A phenylalanine on a helix of UPF0473 protein LSL_1108, from Ligilactobacillus salivarius, forms a hydrophobic patch with the aromatic rings of a nearby strand. This is the target site for a 79-residue minibinder. Every structure and outcome here comes from computation, not from measurement.

Target sequence: MAKQNQDENLITLVDEQGNETLYQELFNFHSDDYDKSYILLIPAGSEPEEQVDVLAFAFNPDENDDSQDYELFDIESDEEWEMVEGVLDTFLNDENMR

Starting binder: SPEVYEIAFDGLTFTVPEKNLPWFLLRLLNHVGINVKKISDKDIEKFIDYLEEKREKNGGLPVPLSKKEIKKIIRKIMN

In silico complex, binder last:
Amino acid sequence: MAKQNQDENLITLVDEQGNETLYQELFNFHSDDYDKSYILLIPAGSEPEEQVDVLAFAFNPDENDDSQDYELFDIESDEEWEMVEGVLDTFLNDENMR
Amino acid sequence: SPEVYEIAFDGLTFTVPEKNLPWFLLRLLNHVGINVKKISDKDIEKFIDYLEEKREKNGGLPVPLSKKEIKKIIRKIMN
Repeated sequence: MAKQNQDENLITLVDEQGNETLYQELFNFHSDDYDKSYILLIPAGSEPEEQVDVLAFAFNPDENDDSQDYELFDIESDEEWEMVEGVLDTFLNDENMR
Repeated sequence: SPEVYEIAFDGLTFTVPEKNLPWFLLRLLNHVGINVKKISDKDIEKFIDYLEEKREKNGGLPVPLSKKEIKKIIRKIMN
């Protein structure tokens, strides 16, 4: 379960033990091919240039509800995951930078 | 509230928080083969034209960035 904070686009994730970890949105994107949206998160207080764990989820923006509450879903399709990994490689692979 | 920017590229529509936009643009420039270490105004204009072409093909976007704003962001990274 995740909620977006008002000032930083912060999202709290709760694990199975009840531990809360605060994440920030790196970016999100919509795929025309899958007609689905995906969000990428890094730990709060991290910078995109750092080597940190990046989490990826599917989500459905509710255009009829102005609530900032998002339900995040696992990316279960291998094809979707390969596409998302390609996006991650494009933006996070430092060996491609000159 | 923080601002976000929408960028359409290759059948994907990215929504990027303002604080991450300079990093995002740098990575996207590198991905399309533009040398970010020696980027010229002409290269920036080609990149903007490319984004506008892809945006038109993928449909309209809610809030476009102007060419002036994109140039300013990219030059801020390089300086």

Initially, the binder's second strand pairs with the target's backbone at N28 and H30, while binder F14, W23, F24 and R27 gather around target F91. Each trial mutates the template, meaning the best design so far, and is compared with it.

## Trial 1: Loop positions

What do E3Y and P64E do? The modelled interaction stays about the same. Neither binder loop position holds a steady contact with the target, before or after, and the template is kept.

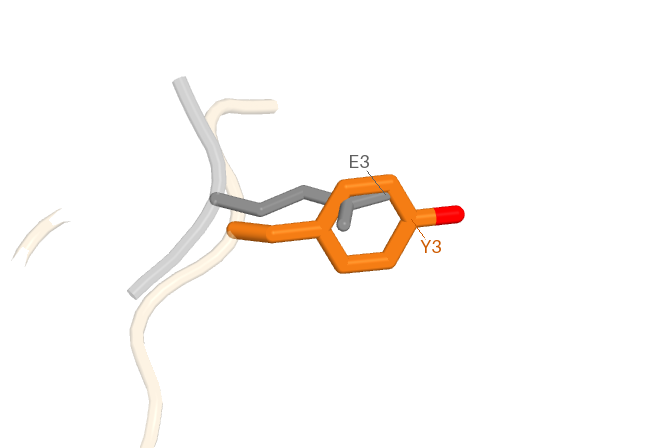
E3Y, with the old side chain gray and the new orange; target residues, blue in close-ups, are too distant to appear. The close-ups each come from a single predicted structure, whose polar contacts are dashed; some don't hold up in repeat predictions, and the text doesn't count them.

## Trial 2: Strand and helix

How does the binder fare with T15Y, W23L and H31N? Predicted binding is essentially level, and none is kept. Y15 retains the backbone bond to target N28 and adds side-chain contact, while N31 still meets target T90. L23 reaches target P48 and E49 but gives up the tryptophan's contacts with L26, F27, F91 and L92. Gains and losses may cancel.

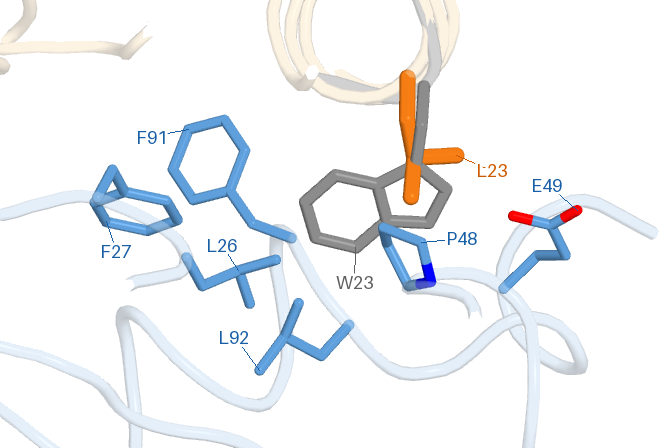
W23L beside target L26, F27, P48, E49, F91 and L92.

## Trial 3: Swapping polarity

What follows from L12T, F14S and R27F? A large predicted loss, leaving the binder without a reliable placement. In the template, L12 and F14 cover target F29, F14 also meets F27, V87 and F91, and R27 forms a salt bridge with target D94. Losing either hydrophobic cover or charge pairing could be responsible.

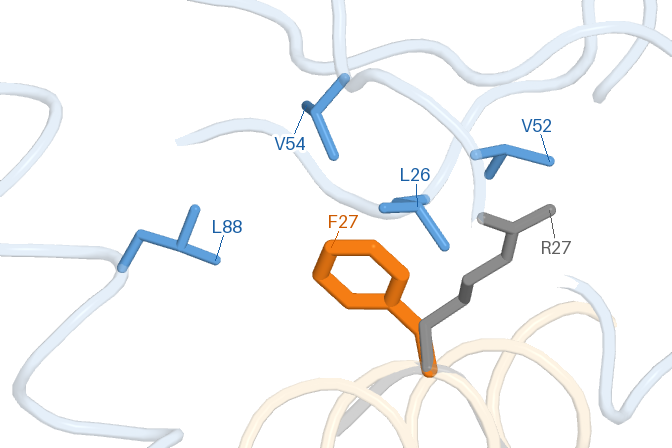
R27F near target L26, V52, V54 and L88, with the old binder overlaid on the new pose.

## Trial 4: Similar side chains

Do Y5F and R75K matter? Predicted binding hardly moves, so the template stays. Both are conservative mutations, in the binder's first strand and third helix, and neither position steadily touches the target.

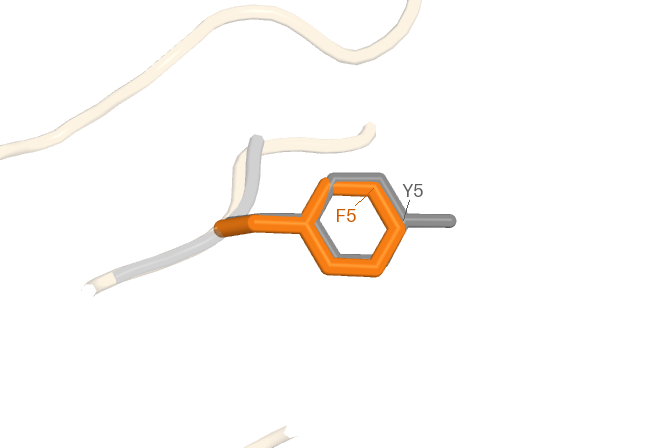
Y5F, with no target residue near enough to draw.

## Trial 5: Second strand, second helix

What about L12G, P17M and N58R? The modelled interaction gets stronger, and this becomes the template. Where N58 only grazed target D32, R58 forms a salt bridge. G12 gives up leucine's contacts with target F29 and S31, and binder F9 now meets F29. M17 keeps target E25 and trades F27 for N9. The new charge pair plausibly helps, but no mutation can be credited alone.

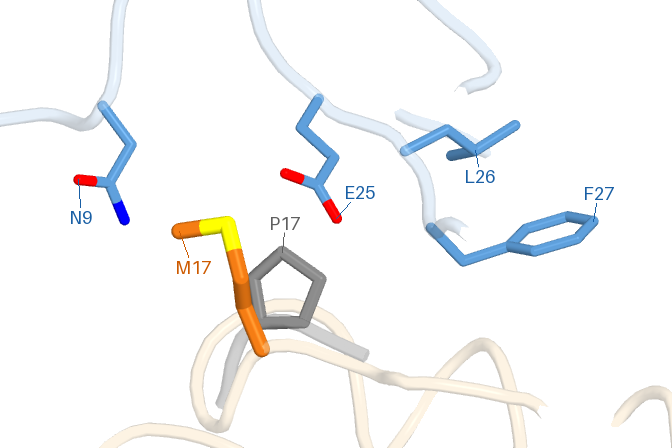
P17M beside target N9, E25, L26 and F27.

## Trial 6: Two leucines and a lysine

How do G12L, I44L and R75K compare? This design is predicted to bind worse. Binder positions 44 and 75 make no lasting target contact. L12 regains target F29 and S31, but binder F9 loses F29 and binder F14 loses V87, suggesting that leucine disturbs its neighbors.

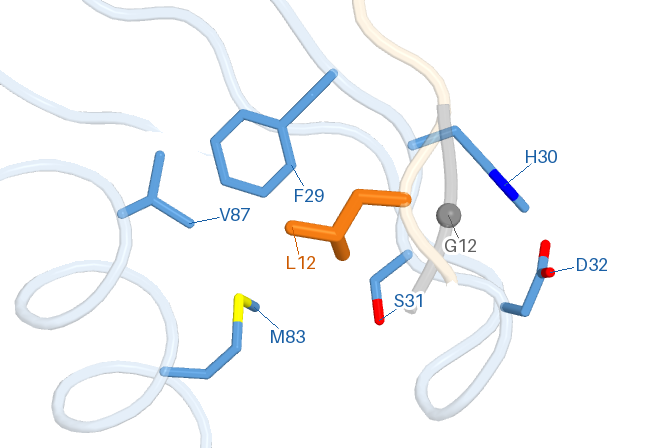
G12L beside target F29, H30, S31 and D32.

## Trial 7: A hydroxyl group

What does F14Y do alone? It weakens the modelled interaction. The ring still lies against target F27, F29, V87 and F91, so the likely cost is a polar hydroxyl in hydrophobic surroundings, with no new hydrogen bond to the target to compensate.

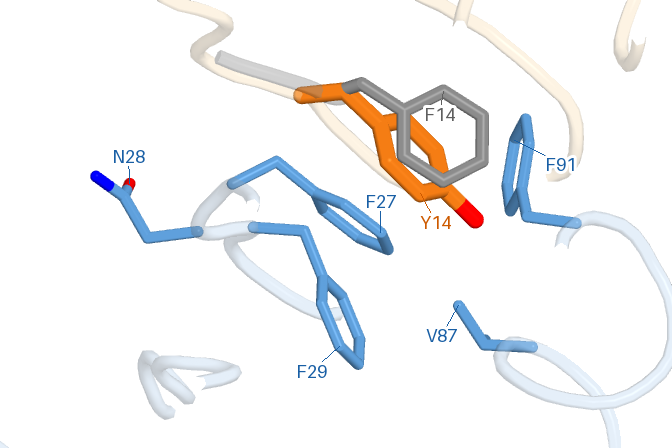
F14Y among target F27, N28, F29, V87 and F91.

## Trial 8: The first strand

And F9L alone? It brings a predicted gain and joins the template. F9 rested against target F29, whereas L9 merely brushes F91. The contacts do not explain the gain, though a smaller side chain may ease crowding.

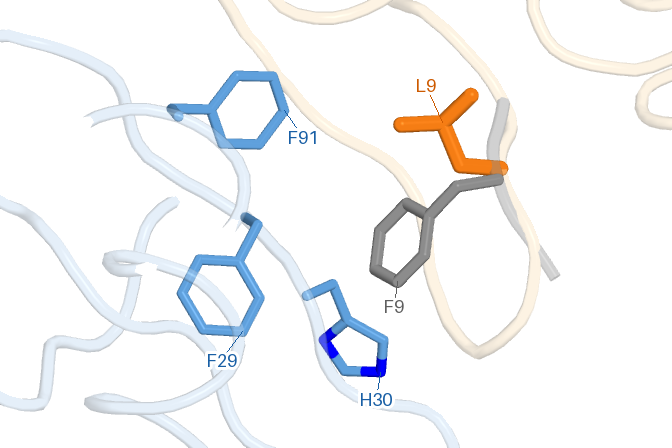
F9L near target F29, H30 and F91.

## Trial 9: Larger side chains

What comes of T15Y, N20M and N35W? A predicted loss. Y15 preserves the contacts with target N28, and W35 reaches from a loop to target R98. M20 touches target L26 and P48 but cannot make asparagine's hydrogen bonds to the backbone of E25 and L26. Those bonds may be worth more than the added bulk.

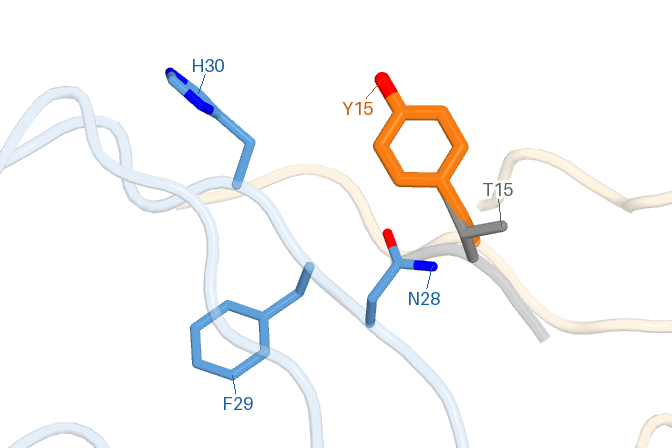
T15Y beside target N28, F29 and H30.

## Trial 10: Aliphatic helix residues

How does the binder respond to W23I and N30L? It is predicted to bind far worse, and its position becomes uncertain. The template's W23 spans target L26, F27, F91 and L92, while N30 hydrogen-bonds to the backbone of target N96. Isoleucine offers less surface and leucine's side chain cannot make that bond, so either may contribute.

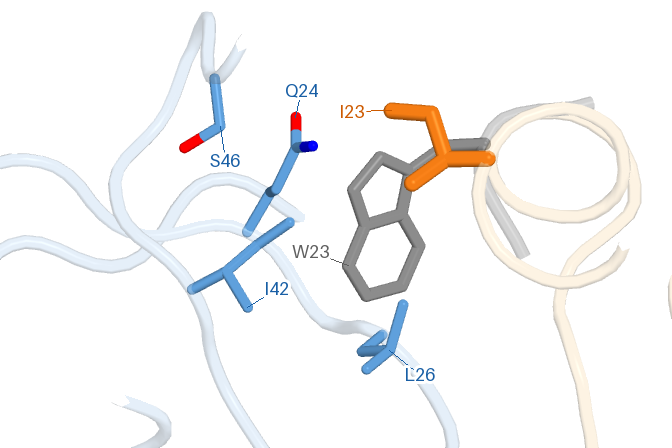
W23I near target Q24, L26, I42 and S46, with the old binder overlaid on the new pose.

## Trial 11: Aromatics in strand and loop

What happens with G12Y and K37W? The modelled interaction gets weaker. Y12 reaches target F29, S31, M83 and V87, while W37 exchanges lysine's contact with target R98 for a hydrogen bond to the M97 backbone. Filling the space beside position 12 again accompanies a loss, although W37 may share the blame.

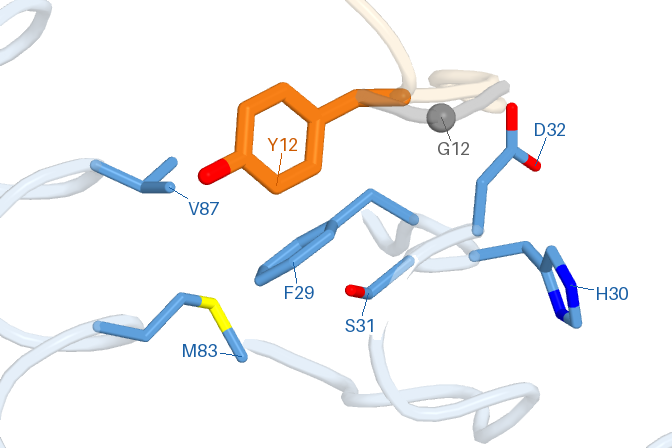
G12Y beside target F29, S31, M83 and V87.

## Trial 12: Around the pairing strand

Where do G11H, G12N and M17L lead? To a predicted loss. H11 keeps the backbone bond to target D32 and adds a hydrogen bond to D33. N12 meets target F29, and L17 only skims target N9 and E25, where methionine sat closely. The glycines may allow a backbone shape that other residues strain, but their effect is not isolated.

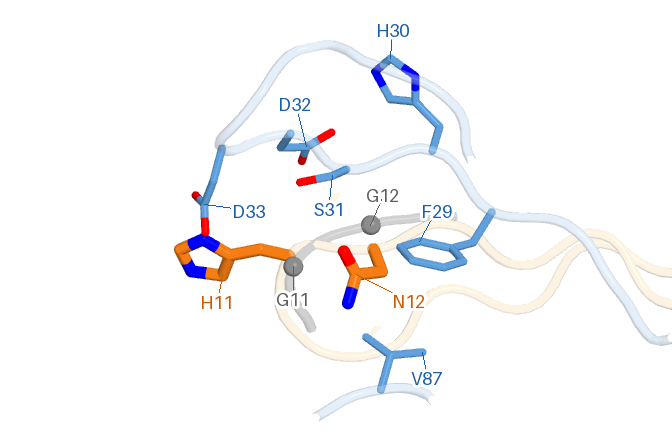
G11H and G12N beside target F29, H30, S31, D32 and D33.

## Trial 13: Aromatics along the helix

What is the effect of W23Y, R27W and N30W? The modelled interaction gets far weaker, with no dependable arrangement of the complex. The mutations shrink the ring at 23 and remove both the arginine paired with target D94 and the asparagine bonded to target N96. Bulky rings may fit poorly where those polar groups sat.

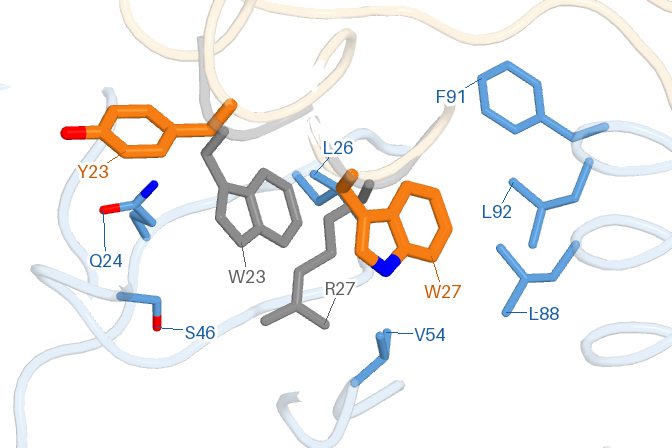
R27W and W23Y near target L26, L88, F91 and L92, with the old binder overlaid on the new pose.

## Trial 14: Leucine and valine

How do T15L and W23V fare? The predicted loss is large, and no trustworthy pose emerges. Leucine could in principle keep T15's backbone bond to target N28, but valine cannot match W23's reach from target P48 to F91. Since leucine at 23 is tolerated in trial 2, size is probably only part of it: valine and isoleucine branch near the backbone, which suits helices poorly.

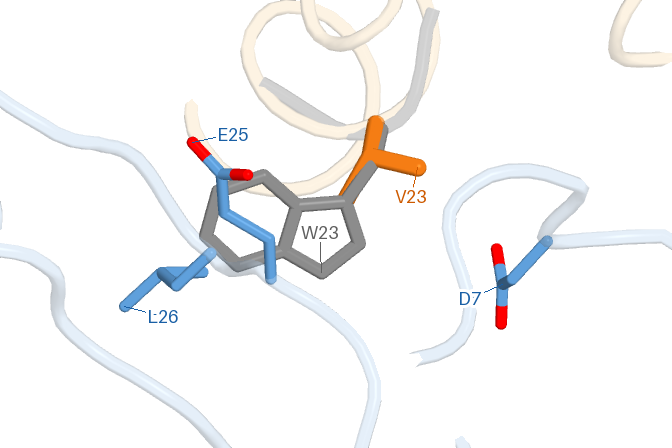
W23V near target D7, E25 and L26, with the old binder overlaid on the new pose.

## Trial 15: Position 12 alone

What does G12L do by itself? The design is predicted to bind far worse. Leucine again meets target F29 and S31, but binder R58 loses its salt bridge to D32, and binder R27 its bond to the N93 backbone. In this template, glycine apparently lets the surrounding interface settle into place.

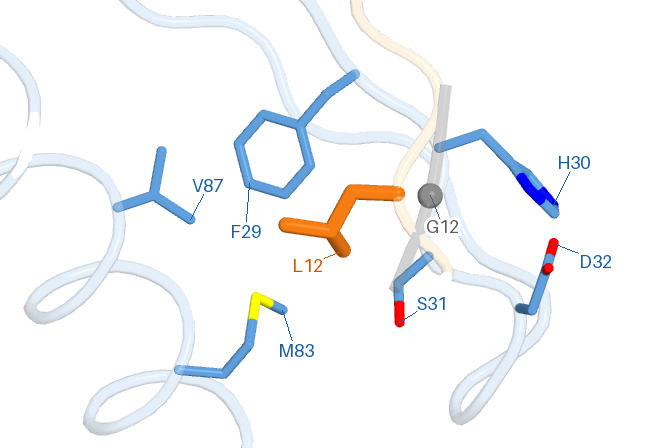
G12L near target F29, S31, D32, M83 and V87.

## Trial 16: Proline and isoleucine

What do M17P and V32I bring? A slight predicted gain, and both are kept. P17 holds on to target E25 and returns from N9 to F27, while binder position 32 has no steady target contact either way. Proline against an aromatic ring may help, as may packing within the binder.

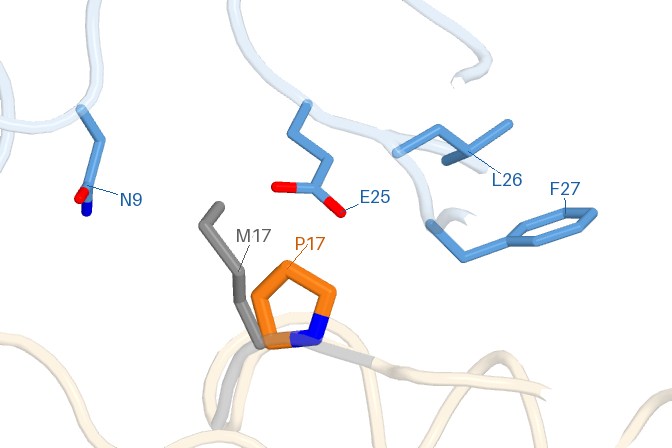
M17P beside target N9, E25, L26 and F27.

## What does this target want?

The best design comes from trial 16. It carries F9L, L12G, V32I and N58R, has a confidently modelled interface, and is predicted to bind far better than the start.

Final binder: SPEVYEIALDGGTFTVPEKNLPWFLLRLLNHIGINVKKISDKDIEKFIDYLEEKREKRGGLPVPLSKKEIKKIIRKIMN

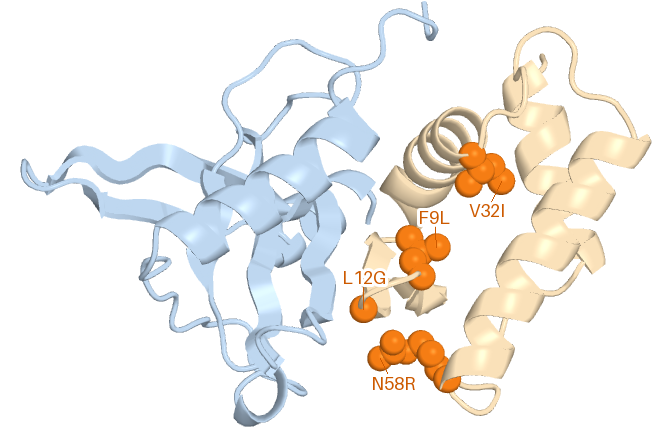
The final complex, with the target pale blue, the binder pale orange and side chains that differ from the start as orange spheres.

The predictions favor a binder whose G11, T13 and T15 pair through the backbone with target D32, H30 and N28. Beside them, hydrophobic F14, W23 and F24 cover target F27 and F91. Polar binder side chains secure the edges: N20 and R27 bond to the target's backbone, and R58 pairs with target D32.

Single mutations give the clearest predicted preferences: leucine over phenylalanine at binder position 9, glycine over leucine at 12, and phenylalanine over tyrosine at 14. Less directly, combined mutations argue against valine or isoleucine at 23, and against hydrophobic replacements for N20, R27 and N30.